Biochemist: The target is the sulfur carrier protein ThiS from Bacteroidota: MQAFDNTDTGEHITVHVNDQIHRVQSGYSVSDLIRQLSLEARQGIALAVNSDVIPLSDWNRTLLNDRDHILIIHATQGG

The starting binder is: GPDETRTATRIVNLSDENGNFLMRVRVTKTTVGGVISLDVDIEREAPDAKLSRKELQELFAEIKDFADADQ

Predicted structure:
Amino acid sequence: MQAFDNTDTGEHITVHVNDQIHRVQSGYSVSDLIRQLSLEARQGIALAVNSDVIPLSDWNRTLLNDRDHILIIHATQGG
Amino acid sequence: GPDETRTATRIVNLSDENGNFLMRVRVTKTTVGGVISLDVDIEREAPDAKLSRKELQELFAEIKDFADADQ
């Protein structure tokens, strides 16, 4: 979650992550979303935005848009 | 032992409702000492292919099932 930003115009967008509603700052990348979800250290993640499977190498340059549908799976770890 | 490594691969071939090729996805699961990692690679994609939402969800369900299968 970002700190309070005095230049923030209230621009947030709504995305769906695995059918759950999330609010994120306008201009967020897939990498930013992963960080917000506390998933940045996980190795077993597959991710798609709308109809596109997004490989890890593209996460930092794939920007999210309002009402995007993000599908994330990760391998169950441990045990 | 605790350092045992296992590697498994699954190929998912996707076609549209008319049988036209859409995408081939290679999923490689590596397990080291109980820790699972995934490598998801799009090996081939038809030009301008887009998966429907249902096809995408089915693909990801298949990847998840593979990822969570016994190792």

Structural biologist: Every structure and binding effect here is a computed prediction, presumably reasonable but not measured.

Biochemist: Round one is S37T/K64Q. Binder S37 rests on target Q43, while K64 hydrogen-bonds to target T76 and the H74 backbone. Does the variant outperform the starting design?

Structural biologist: No, it is predicted to underperform badly. T37 only grazes target Q43 and G44. Q64 keeps the H74 bond and meets I73, but loses T76. Either loosened contact could be responsible.

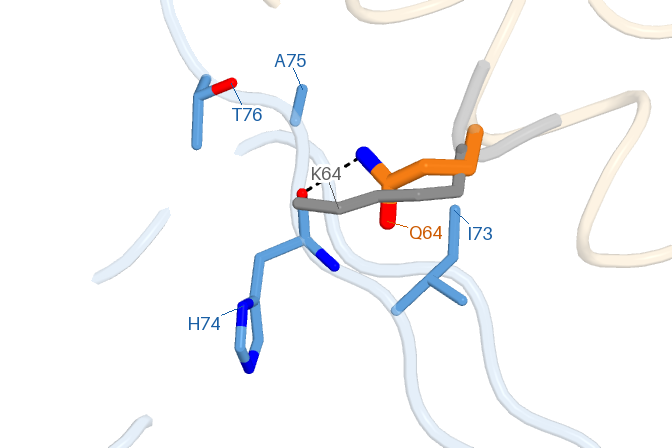
K64Q near target I73 through T76, with the old side chain gray, the new one orange and target residues blue. Each close-up shows one of several predicted models, with close polar atoms joined by dashes; the text counts only contacts that most of the models share.

Biochemist: In L38F/Q57N, L38 lies against target G44 and A75, and Q57 has no steady partner. Is binding increased, decreased or unchanged?

Structural biologist: Sharply decreased in the prediction, with no reliable placement on the target. Phenylalanine may be too bulky where leucine fitted.

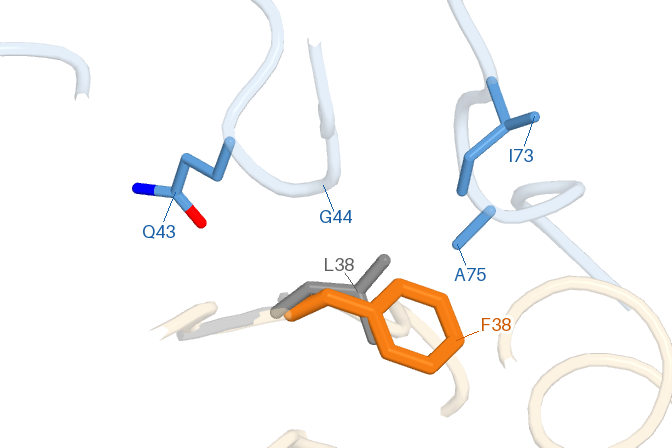
L38F, overlaid on the earlier pose, near target Q43, G44, I73 and A75.

Biochemist: V35T/L51S/Q57M/K64Y changes Q57 and K64 again, plus V35, which grazes target Q77, and L51, which makes a backbone hydrogen bond with target S51. Does it cost us anything?

Structural biologist: Yes, much of the predicted binding. No convincing complex emerges, and four simultaneous mutations obscure the cause.

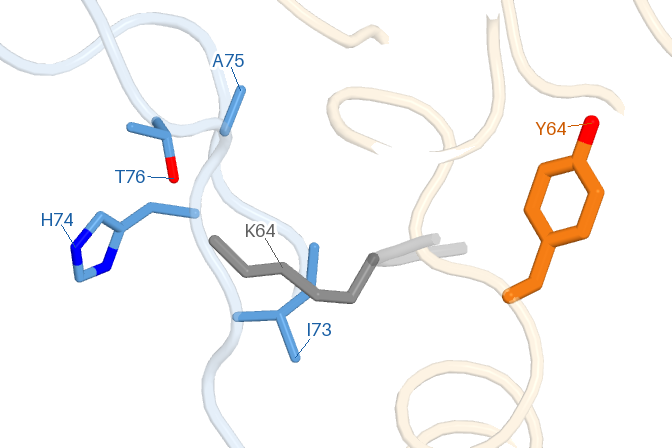
K64Y, overlaid on the earlier pose, near target I73 through T76.

Biochemist: L51P/R53Q alters that loop leucine and R53, which forms a salt bridge with target D19. How would you describe the impact?

Structural biologist: Positive, most likely, so this becomes the incumbent. P51 keeps the backbone bond, and Q53 bonds to the target's N50 backbone instead. Binder I36 gains a backbone bond with target G44, L38 reaches target I45, and L56 moves from target A48 and L71 to S51. Proline may stiffen the loop before the helix, though neither mutation is isolated.

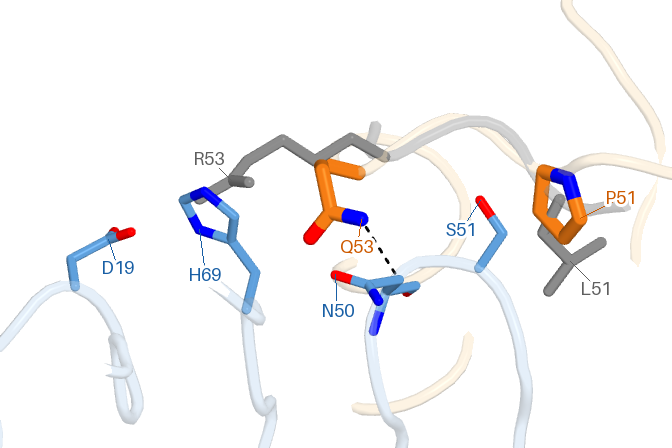
L51P/R53Q near target D19, N50, S51 and H69.

Biochemist: In M23F/V40T, both original residues brush target V53, and V40 also skims A46 and P55. Is it likely to be harmful?

Structural biologist: Yes, likely very harmful. F23 settles against target V53 and binder P51 against target S51, while T40 stays in light contact. Those gains don't explain the drop, but threonine's hydroxyl may suit these nonpolar surroundings poorly.

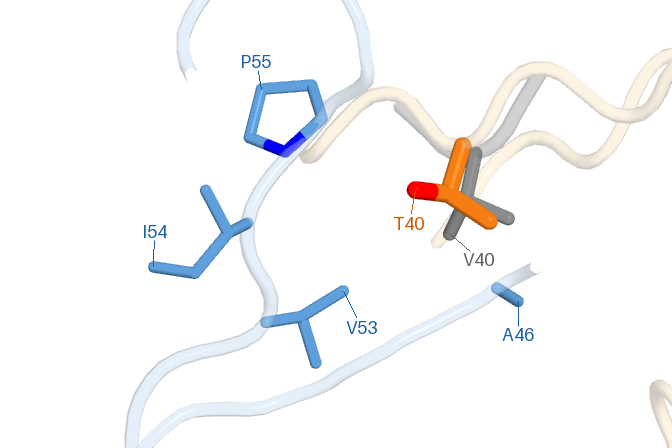
V40T near target A46, V53, I54 and P55.

Biochemist: A67 sits against target A75, and D70 grazes target Q77. What's the binding outcome of A67V/D70E?

Structural biologist: A predicted reduction. V67 still meets A75, and E70 has no stable partner. Valine's branched side chain favors a helix less than alanine does, which may contribute.

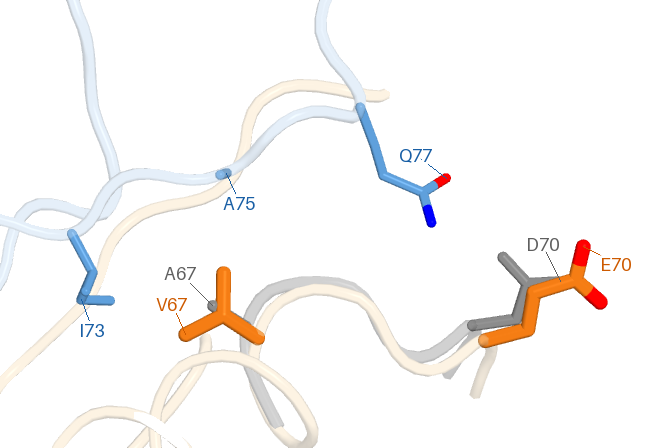
A67V/D70E near target I73, A75 and Q77.

Biochemist: Now L38 contacts target G44 and I45 and shares a backbone bond with Q43. K64 lies on target I73 and bonds to the H74 backbone. Does L38Y/K64G beat the incumbent?

Structural biologist: No, it is predicted to fall far short, with no dependable pose. Tyrosine may crowd the target's backbone, while glycine removes lysine's contacts and tends to destabilize helices.

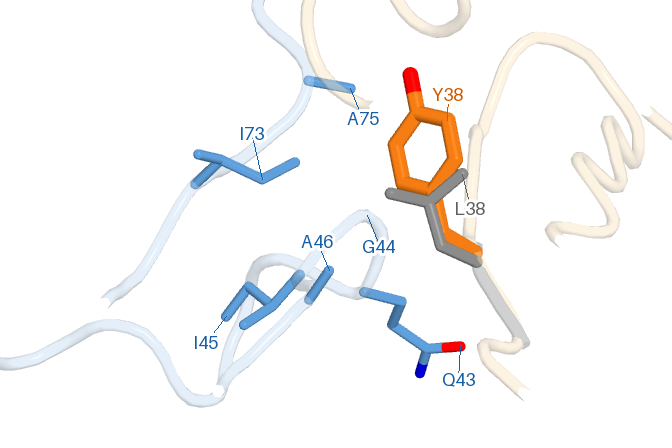
L38Y, overlaid on the earlier pose, near target Q43 through A46.

Biochemist: L38Q/F60L changes that same leucine and F60, which covers target A46, L47, A48, V53, L71 and I73. How would you classify its effect?

Structural biologist: Predicted binding is greatly decreased, and the placement is uncertain. One mutation makes a hydrophobic contact polar and the other shrinks one, so this round cannot separate them.

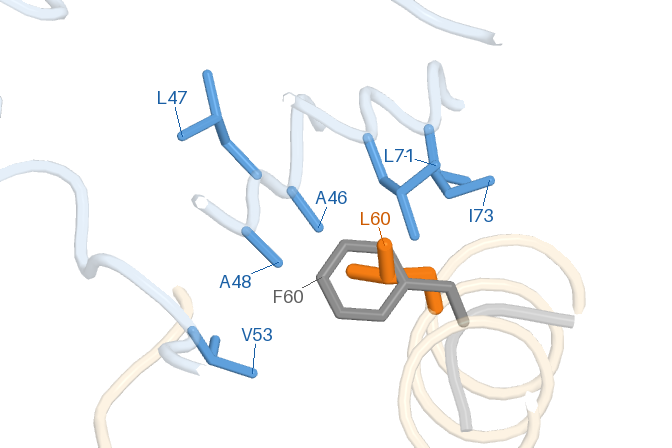
F60L near target A46, L47, A48, V53, L71 and I73.

Biochemist: L38Y/A69L pairs the tyrosine with a change at A69, which only skims target Q77. Is there a cost?

Structural biologist: Yes, a heavy predicted loss, again without a trustworthy pose. K64 is intact this time, which strengthens the suspicion that position 38 cannot accommodate a ring.

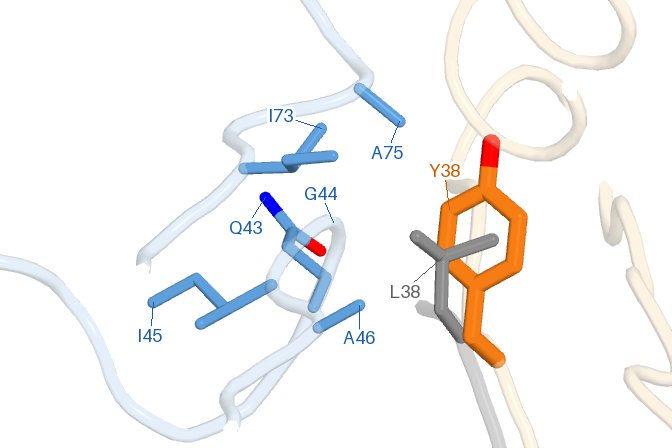
L38Y near target Q43 through A46, I73 and A75.

Biochemist: I36 shares a backbone bond with target G44 and contacts A75 and Q77, and A67 also meets target A75. What impact does I36V/A67F have?

Structural biologist: Strongly negative, most likely, as the binder finds no clear seat. Both larger residues tried at 67 accompany losses, hinting at limited room, though shortening I36 could also matter.

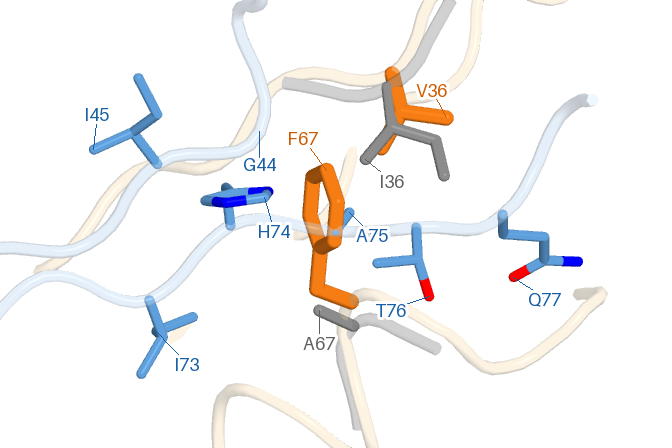
I36V/A67F, overlaid on the earlier pose, near target G44, I45 and I73 through Q77.

Biochemist: K29P/S37G/L38I/F60Y changes L38 and F60, along with K29, which brushes target Q77, and S37, which rests on target Q43. Is that harmful?

Structural biologist: Yes, likely severely, with no credible complex. Proline and glycine can disrupt strands, and tyrosine brings a hydroxyl to a hydrophobic patch, but no single culprit stands out.

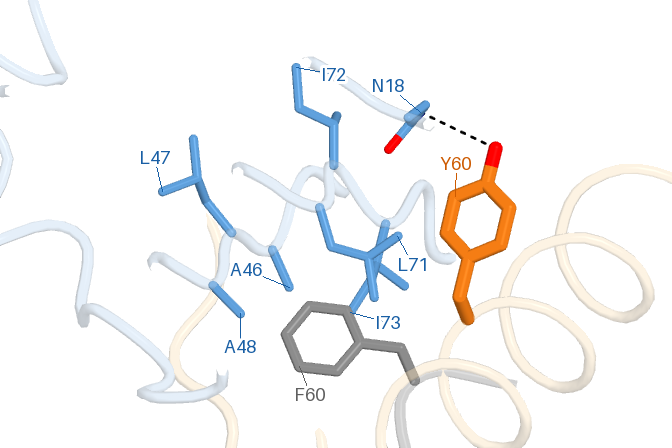
F60Y near target N18, A46 through A48 and L71 through I73.

Biochemist: I42 leans on target V53, and F60 still spans the hydrophobic patch. What comes of I42P/F60L?

Structural biologist: A predicted improvement, and we carry both forward. P42 touches target V53 and now P55. L60 keeps target A46, L71 and I73, while binder L38 loses target I45. Proline's ring may fit this surface well. Evidently 60 need not be aromatic, which points toward L38Q as the earlier problem.

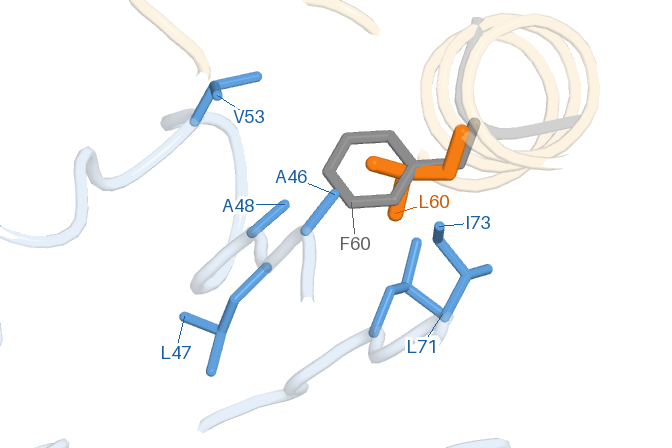
F60L beside target A46, L47, A48, V53, L71 and I73.

Biochemist: Next is V35E/E45K/Q57K/D68E. V35 grazes target Q77, E45 has no steady partner, Q57 now lies on target L71, and D68 hydrogen-bonds to target T76 and its backbone. Does this outperform the incumbent?

Structural biologist: Yes, it is predicted to, and all four stay. K45 bonds to target S51 and its backbone and forms a salt bridge with D52. K57 keeps target L71 and pairs with D19. E68 retains both T76 bonds and adds target A75, while E35 has no lasting contact. Binder V25 gains target V53, though P51 loses its backbone bond and A67 its contact. Matching lysines to the target's acidic residues plausibly helps, but the credit belongs to the set.

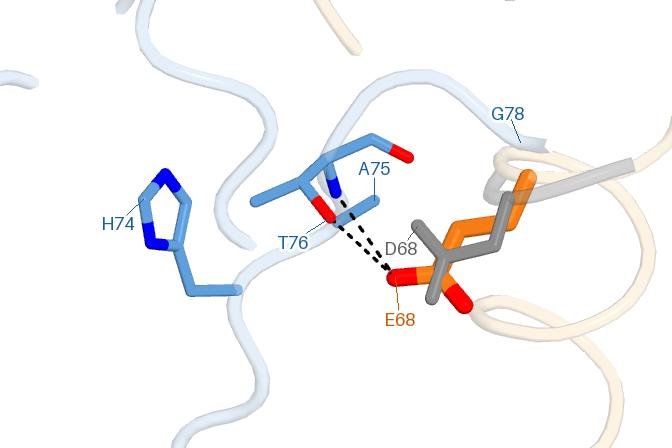
D68E near target H74, A75, T76 and G78.

Biochemist: M23 brushes target S51 and V53, and A49 skims target S51. With M23R/A49K, does binding rise, fall or hold?

Structural biologist: It is predicted to fall. R23 bonds to the target's S51 backbone and pairs with D52, while K49 finds no partner. Binder K50 and L56 gain contacts, but K45 loses its S51 bonds and P42 leaves target V53. Arginine may be competing for the site K45 already serves.

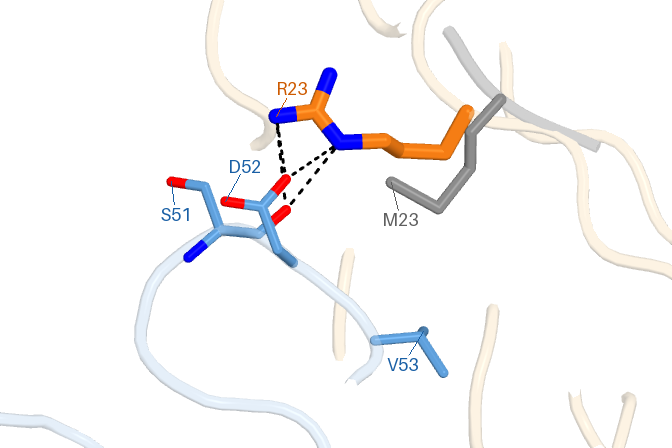
M23R near target S51, D52 and V53.

Biochemist: M23H/G34S/K57Y/K64V changes M23 again, G34 with its backbone bond to target Q77, K57 at target D19 and L71, and K64 at target I73 and H74. Do we pay for it?

Structural biologist: Yes, dearly, by prediction. H23 and S34 make only glancing contacts, Y57 shifts to target I73, and V64 lies against target I73, H74 and A75. The D19 salt bridge is gone, as are the hydrogen bonds from binder 34, 53 and 64. The added hydrophobic contact apparently cannot replace them.

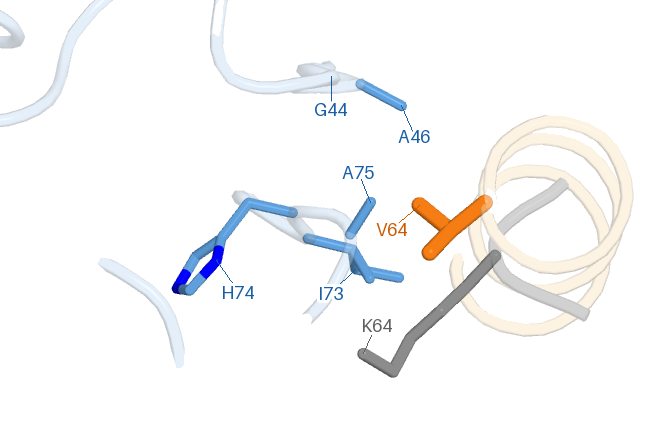
K64V near target G44, A46, I73, H74 and A75.

Biochemist: Neither A8 nor D70 steadily contacts the target now. What is the impact of A8E/D70P?

Structural biologist: Negligible, most likely, so the incumbent stays. The new residues also remain out of contact, which probably explains it.

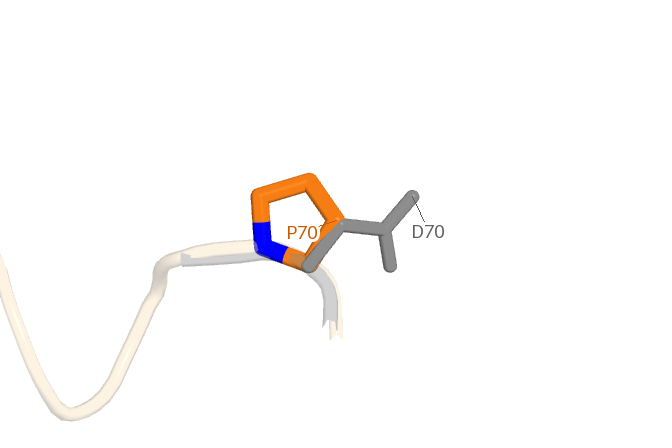
D70P, with no target residue close enough to draw.

Biochemist: In I36L/S37K/P42G/K64Y, I36 bonds to the target's G44 backbone and contacts T76 and Q77. S37 grazes target R42 and G44, P42 sits on target V53 and P55, and K64 holds target I73 and H74. Is harm likely?

Structural biologist: Yes, a large predicted loss, with no well-defined pose. Glycine removes the proline's contact surface and tyrosine may disrupt the H74 bond, but the causes cannot be separated.

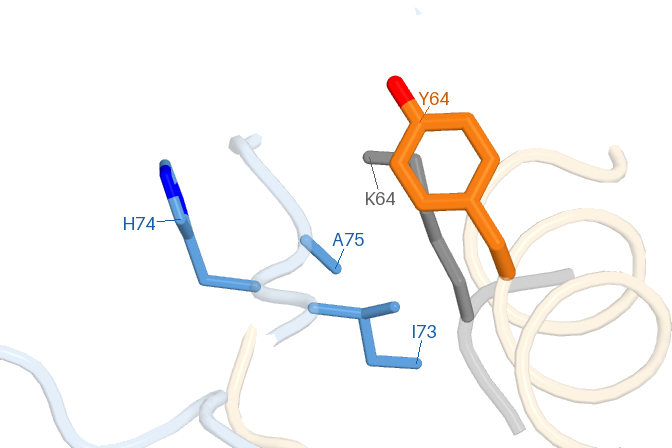
K64Y, overlaid on the earlier pose, near target I73, H74 and A75.

Biochemist: Which design is best overall?

Structural biologist: The one combining L51P/R53Q, I42P/F60L and V35E/E45K/Q57K/D68E. It is predicted to bind far better than the start, with a confidently modelled interface: GPDETRTATRIVNLSDENGNFLMRVRVTKTTVGGEISLDVDPERKAPDAKPSQKELKELLAEIKDFAEADQ

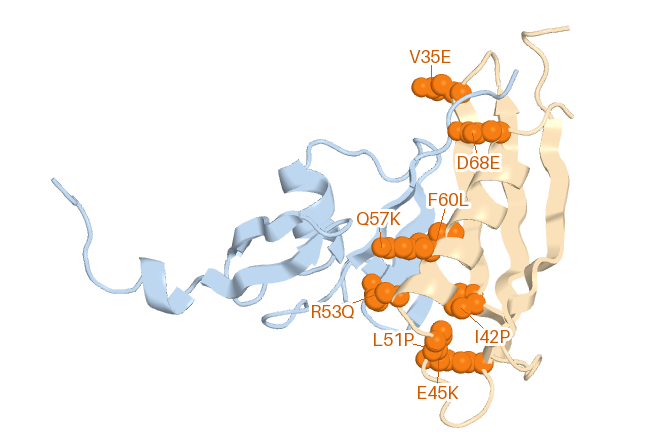
The final complex, with the target pale blue, the binder pale orange and side chains that differ from the start as orange spheres.

Biochemist: What does this target want from a binder?

Structural biologist: The predictions favor a hydrophobic center of moderately sized side chains: binder I36 and L38 along target G44, V40 on A46, V25 and P42 on V53, and L60 on A46, L71 and I73. Around it, they favor polar partners: binder K45 for target S51 and D52, K57 for D19, Q53 for the N50 backbone, K64 for the H74 backbone and E68 for T76. Proline suits binder 51, and G34 and I36 supply backbone bonds.

They disfavor replacing binder L38 or K64, since every such variant does far worse, although always alongside other mutations. More tentatively, avoid enlarging A67, making V40 polar, or adding a second positive residue where K45 already meets target D52.